# Side-chain replacements in a minibinder against a Mycolicibacterium helix-turn-helix protein

The target is a helix-turn-helix family protein from Mycolicibacterium, or possibly one domain of it. Its site is a largely helical surface with adjoining loops, where nonpolar side chains lie among polar and charged ones.

Target sequence: MGDNTNGTIAEPLRYSSTVTDVAIGAAIRRRRTGARMQLDKLADKAGVNLKVMSRIELGQRPCRVPEMVSIARALRLSPQTLIKEATEIQAAGAAASQAS

Starting 72-residue binder: SEKEELLKVIKKNIDILKELAKEAKGKSAKRINKLIKKYEKIVKDKKASVKELEKADKQLNKEIIRELLLMQ

Folding the sequences together gives this model.
Amino acid sequence: MGDNTNGTIAEPLRYSSTVTDVAIGAAIRRRRTGARMQLDKLADKAGVNLKVMSRIELGQRPCRVPEMVSIARALRLSPQTLIKEATEIQAAGAAASQAS
Amino acid sequence: SEKEELLKVIKKNIDILKELAKEAKGKSAKRINKLIKKYEKIVKDKKASVKELEKADKQLNKEIIRELLLMQ
């Protein structure tokens, strides 16, 4: 690894090296609702159980990488774009917490 | 068995890395191929414990997400 962890000295390393389950779920929900897609439709297209899909969107269950790839494809997104949006949501949440 | 289930999951994620390597270019392809070799070695290690495989699986998921971000 040729880098420091994102240069966020005061922040715990886990924030700079991973994306939270809540952030991934929020990114999925944002894109699904923006596409006017019902949750059961996304679950069906991604091959993910509806109850599991619901918990993933709420951040109550980790989205496993194979599921994330299938969900991104169902949303007509690259996995890269979905993860990028999750990191942006997470960063925005961290900034808001800091300001409080 | 618990160990066999973990090996199946890790192998599935290695397959995802292999698909990403076909799409990746330059430095990204080289990093992903290095990751593939790393985790194939771990899967082949007959002495790996269930706990070691669980740790490897969690790390592999993080590394795949990281590579997806770098492929932007």

All structures and effects on binding described here are computational predictions, and none is an experimental measurement.

Initially, binder helix 1 meets target Val65, Pro66 and Arg73, while helix 3 and the loop after it run from target Val65 to Pro79, Gln80, Ile83 and Lys84. Each variant is made from and compared with the parent sequence, meaning the best design so far. Replacements always refer to the binder, and target residues are marked as such.

## p.Ile65Val and p.Leu68Asn

In helix 3, Ile65 rests against target Val65, and Leu68 against target Pro79 and Gln80. The variant underperforms in silico and has no reliable placement on the target. Both replacements remove nonpolar surface, a plausible cost that cannot be assigned to either alone.

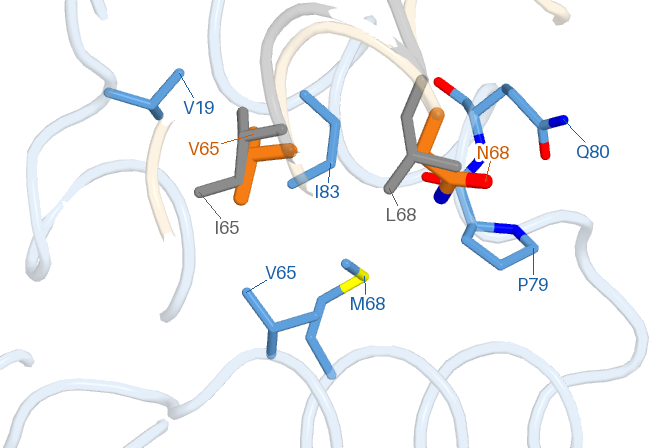
p.Leu68Asn and p.Ile65Val are overlaid on the parent pose, with old side chains gray, new ones orange, and target Val65, Pro79 and Gln80 among the residues in blue. Each close-up shows one of several predicted models, with close polar atoms joined by dashes; the text follows the consensus of the predictions, so the two can differ.

## p.Leu35Lys, p.Asn61Leu and p.Leu69Ala

Leu35 in helix 2 has no steady target contact. In helix 3, Asn61 lies against target Val65 and hydrogen-bonds to its backbone, while Leu69 meets target Ile83. The calculation disfavors the combination, and its binding geometry is uncertain. Leucine cannot make the side-chain hydrogen bond, alanine has little reach, and lysine may disturb the binder's own packing; any of these could contribute.

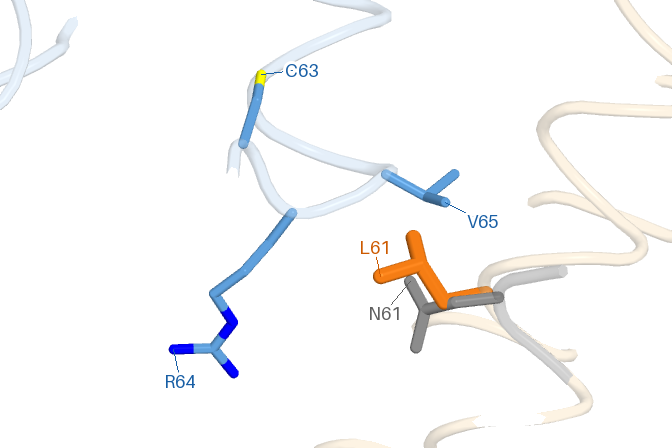
p.Asn61Leu is overlaid on the parent pose beside target Cys63, Arg64 and Val65.

## p.Lys12Ser, p.Ile32Leu and p.Ile65Phe

Lys12 in helix 1 leans on target Pro66 and Ile65 on target Val65, whereas Ile32 in helix 2 has no consistent target partner. The predicted effect is negative, with no dependable pose. Serine may be too short to cover the proline, or phenylalanine too bulky for its place.

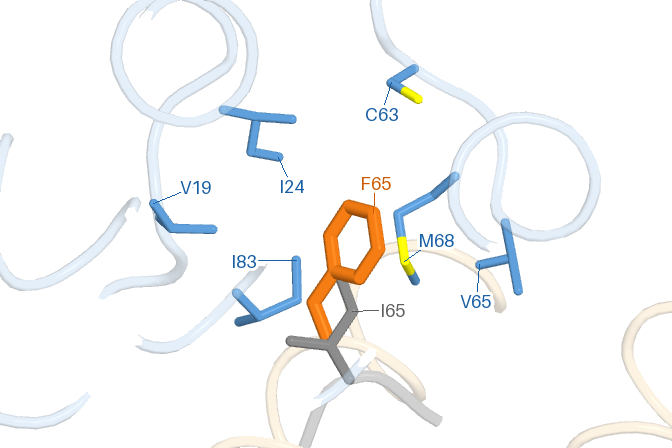
p.Ile65Phe is shown with target Val65, Met68 and Ile83.

## p.Asn13Val and p.Asn61Met

Asn13 in helix 1 only grazes target Val65 and Pro66, and Asn61 hydrogen-bonds to the target Val65 backbone. The variant scores about level with the parent sequence, which is retained. Val13 now packs against both target residues, while Met61 touches target Val65 without the hydrogen bond. Added nonpolar contact may offset the lost polar one.

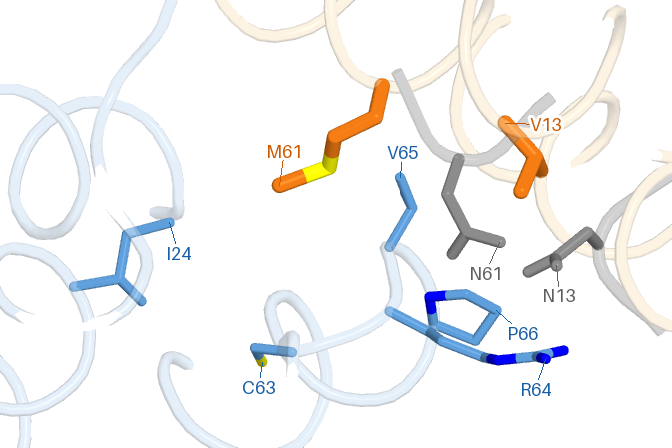
p.Asn61Met and p.Asn13Val appear near target Val65 and Pro66.

## p.Ile16Phe, p.Tyr39Phe and p.Leu69Asn

Ile16 in helix 1 covers target Val65 and Pro66, Leu69 meets target Ile83, and Tyr39 in helix 2 lacks steady target contact. This variant scores below the parent sequence, and its contacts cannot be assigned with confidence. Crowding at position 16 or a polar amide facing the target isoleucine could be responsible.

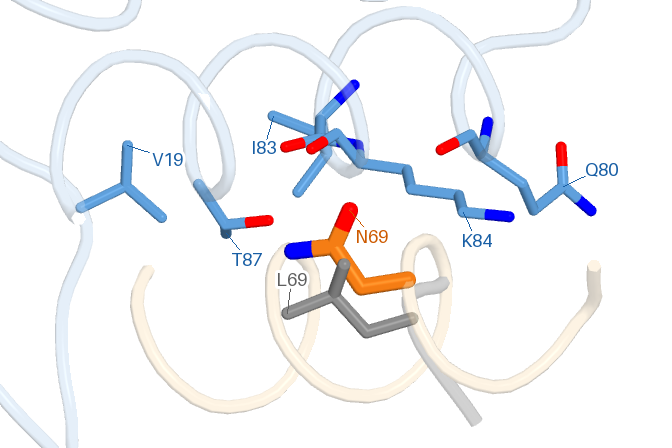
p.Leu69Asn is overlaid on the parent pose near target Ile83, Lys84 and Thr87.

## p.Leu68Thr

Leu68 lies across target Pro79 and Gln80. Its replacement alone is disfavored by the calculation, leaving no well-defined complex. Threonine is shorter, more polar and less suited to a helix, suggesting that this position benefits from leucine's nonpolar reach.

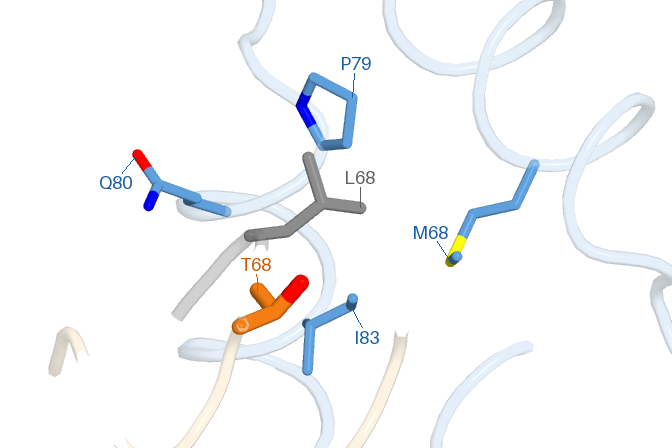
p.Leu68Thr is shown with target Met68, Pro79, Gln80 and Ile83.

## p.Ile16Leu

Ile16, which sits on target Val65 and Pro66, is exchanged for its isomer. The variant underperforms in silico and cannot be placed reliably. Because size and hydrophobicity hardly change, the position of the side-chain branch probably matters.

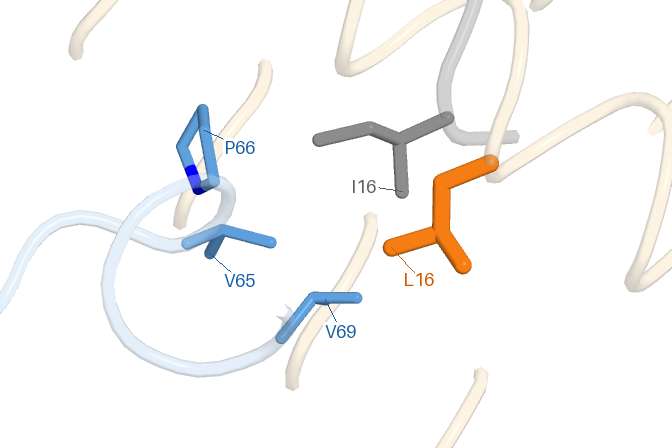
p.Ile16Leu is drawn beside target Val65, Pro66 and Val69.

## p.Asp57Glu and p.Arg66Gln

Neither Asp57 nor Arg66, both in helix 3, steadily contacts the target. The variant outperforms the parent sequence in silico, and both replacements are carried forward. Glu57 brushes target Arg64, and Gln66 brushes target Ser17. Such marginal contacts do not explain the gain, although altered charge or glutamate's greater helix propensity might contribute.

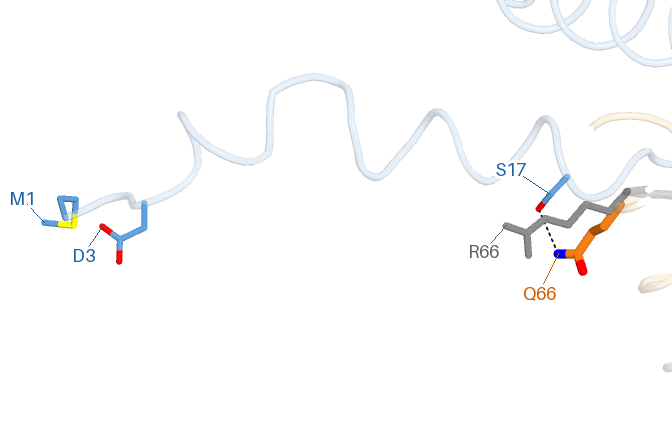
p.Arg66Gln appears with target Met1, Asp3 and Ser17.

## p.Ile16Val

In the new parent sequence, Ile16 contacts target Val69 as well as Val65 and Pro66. Shortening it has a negative predicted effect, and the pose is uncertain. Valine keeps isoleucine's branching but lacks one carbon, so length appears to matter along with shape.

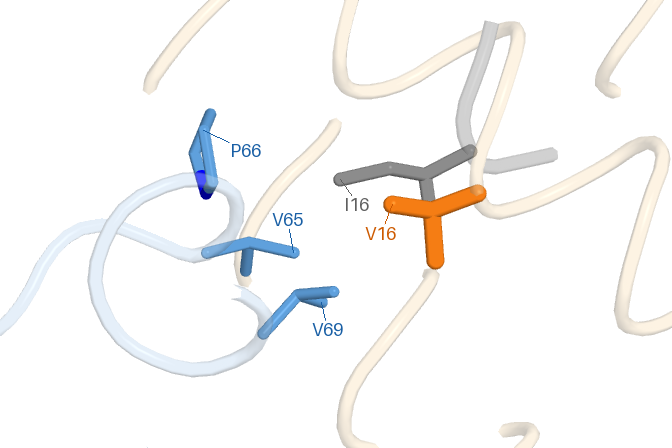
p.Ile16Val is shown with target Val65, Pro66 and Val69.

## p.Asn13Phe, p.Ile65Phe and p.Leu68Ser

Here Asn13 lies against target Pro66, Ile65 against target Ile83, and Leu68 against target Pro79 and Gln80. The variant scores far below the parent sequence, without a trustworthy bound arrangement. Serine plausibly gives up packing, as suspected for threonine at position 68, and the aromatic rings may add crowding.

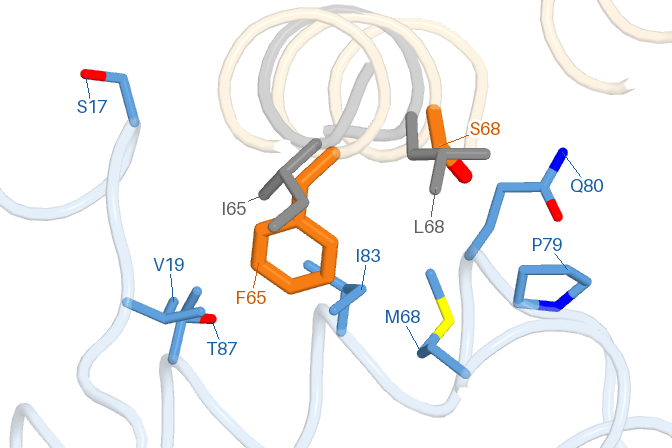
p.Ile65Phe and p.Leu68Ser are overlaid on the parent pose near target Met68, Pro79, Gln80 and Ile83.

## p.Lys8Glu and p.Lys12Ser

In helix 1, Lys8 has no persistent target contact, while Lys12 rests on target Pro66. The pair is disfavored by the calculation, and the interface is unresolved. Both variants containing Ser12 fare poorly, consistent with a packing role for lysine's long carbon chain. Neither isolates that replacement, however, and the shift in charge may also matter.

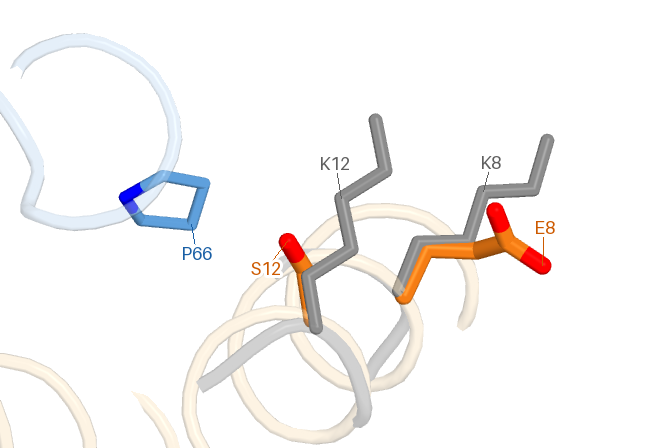
p.Lys12Ser and p.Lys8Glu are overlaid on the parent pose with target Pro66.

## p.Asn61Arg

Asn61 touches target Val65 and hydrogen-bonds to its backbone. With arginine, the predicted effect is strongly positive, and this variant becomes the parent sequence.

Arg61 still packs against target Val65, but it now forms a salt bridge with target Asp21 and a hydrogen bond to the target Cys63 backbone. Elsewhere, Ile65 gains contact with target Met68, and Asn13 loses its packing on target Pro66. Arginine probably suits this spot because its carbon chain can lie along a nonpolar surface while its charged tip reaches partners too distant for asparagine.

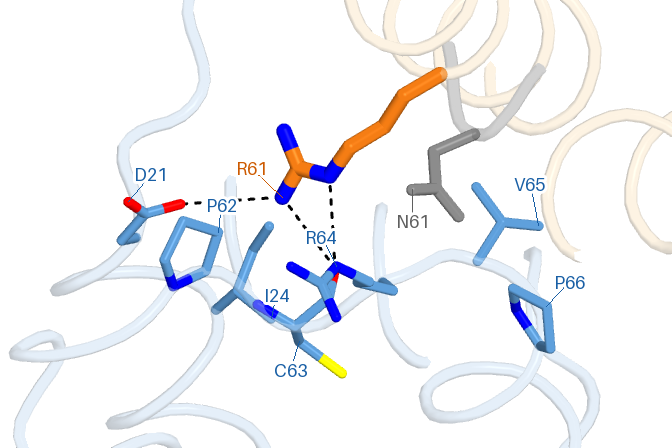
p.Asn61Arg is shown among target Asp21, Cys63 and Val65.

## p.Arg61Ala and p.Leu69Tyr

Arg61 engages target Asp21, Cys63 and Val65, and Leu69 now spans target Ile83 and Thr87. The variant underperforms by a wide margin in silico. The binder shifts: Ala61 scarcely reaches target Val65, and Tyr69 keeps only target Thr87. Ile65 trades target Met68 for target Val65, and Leu68 picks up target Ile83. Loss of arginine's polar interactions is a likely cause, though tyrosine may share responsibility.

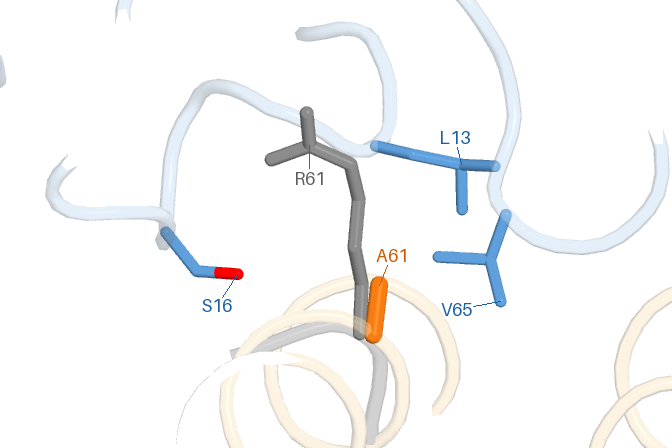
p.Arg61Ala is shown with the parent binder overlaid on the new pose, alongside target Leu13, Ser16 and Val65.

## p.Arg61Met and p.Gln66Phe

Arg61 holds the salt bridge to target Asp21, whereas Gln66 has no steady target partner in this parent sequence. The calculation strongly disfavors the variant and gives no reliable pose. Methionine offers length without charge or a hydrogen-bond donor, which may explain why it seems a passable substitute for asparagine but not for arginine. The phenylalanine's effect is not isolated.

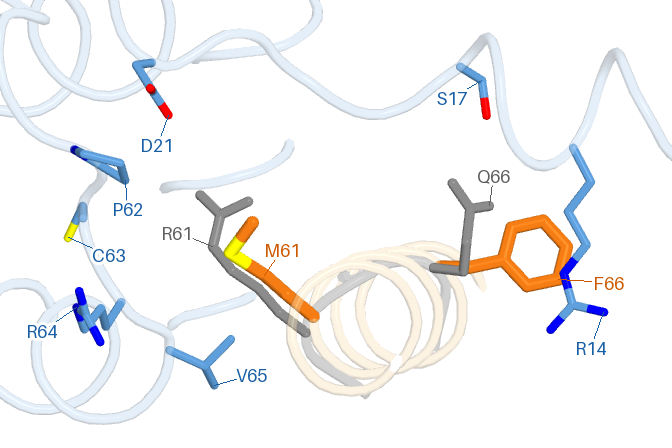
p.Arg61Met and p.Gln66Phe appear with target Ser17, Asp21, Cys63 and Val65.

## p.Arg61Tyr, p.Ile64Val and p.Leu70Lys

In helix 3, Arg61 and Ile64 both touch target Val65, with Arg61 also bonding to target Asp21 and Cys63. Leu70 makes no lasting target contact. The combination scores far below the parent sequence, and its placement is doubtful. Tyrosine cannot replace the salt bridge, and the smaller valine may further thin the packing.

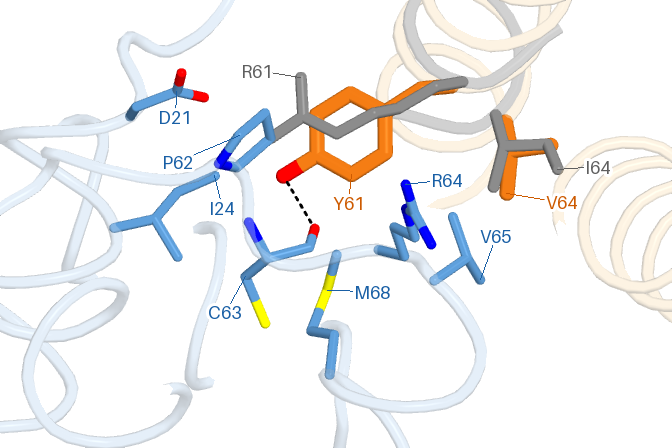
p.Arg61Tyr and p.Ile64Val are drawn with target Asp21, Cys63, Val65 and Met68.

## p.Ile16His

Ile16 sits on the nonpolar patch formed by target Val65, Pro66 and Val69. The predicted effect is strongly negative. His16 touches the same residues, so the list of contacts does not account for the loss. A flat, polar ring probably fits this patch poorly and is costly to shield from water.

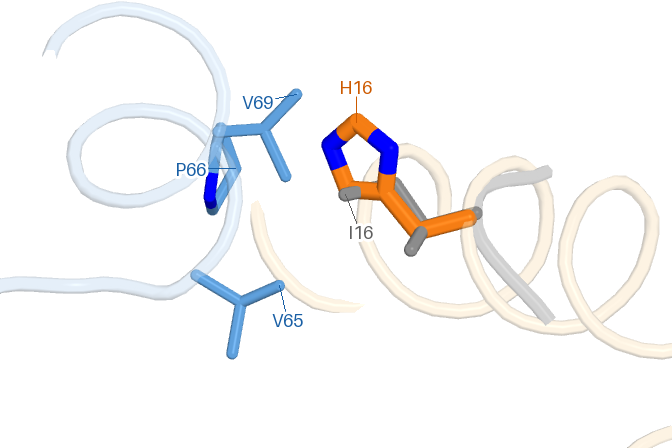
p.Ile16His is shown beside target Val65, Pro66 and Val69.

## p.Ile64Tyr, p.Leu70Phe and p.Met71Ser

Along helix 3, Ile64 contacts target Val65, Leu70 has no steady target partner, and Met71 skims target Gln80. The variant is favored by the calculation, and all three replacements are kept. Tyr64 reaches target Met68 as well as Val65, and Leu68 adds target Ile83. Phe70 still lacks steady contact, and Ser71 remains marginal. Broader packing by the tyrosine ring is a plausible explanation, but no variant tests it alone.

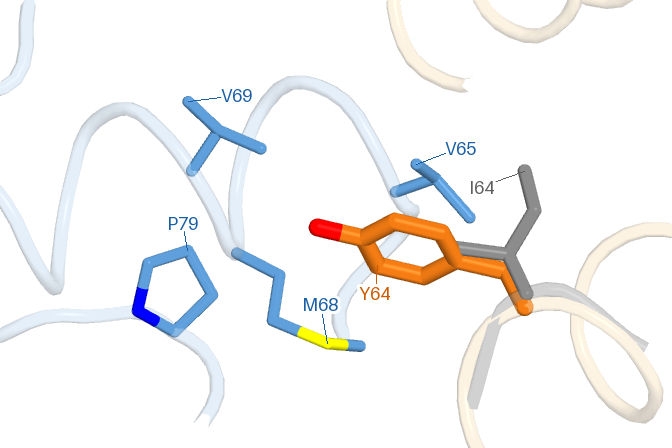
p.Ile64Tyr appears with target Val65, Met68, Val69 and Pro79.

## The design with p.Asp57Glu, p.Asn61Arg, p.Ile64Tyr, p.Arg66Gln, p.Leu70Phe and p.Met71Ser

This last variant is the best overall. It scores far above the starting design, and its interface is predicted with confidence.

Final sequence: SEKEELLKVIKKNIDILKELAKEAKGKSAKRINKLIKKYEKIVKDKKASVKELEKAEKQLRKEYIQELLFSQ

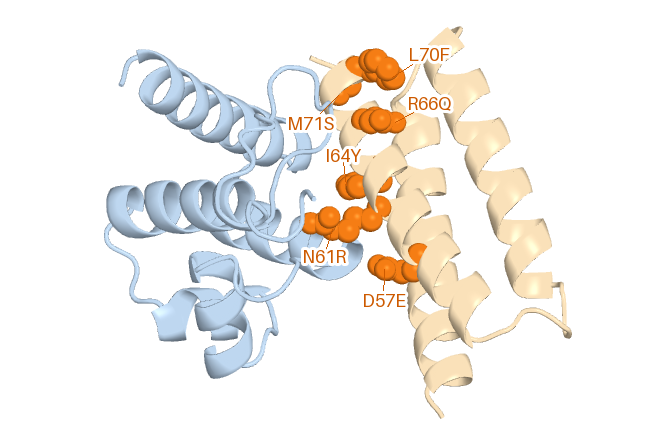
The whole final complex shows the target in pale blue and the binder in pale orange, with side chains that differ from the start as orange spheres.

The predictions favor a nonpolar face built from helices 1 and 3, with a long, positively charged side chain beside it. The clearest evidence supports Arg61, which links target Asp21, the Cys63 backbone and Val65; Ile16, whose shape appears to match target Val65, Pro66 and Val69; and Leu68, which covers target Pro79, Gln80 and Ile83.

Evidence from combined replacements more tentatively favors a long side chain at position 12 over target Pro66, tyrosine at 64 over target Val65 and Met68, and the aliphatic Ile65 and Leu69 around target Ile83. The calculations argue against giving up Arg61, making even conservative changes to Ile16, or putting short polar residues at 68. With less certainty, they also disfavor phenylalanine at 65 and serine at 12.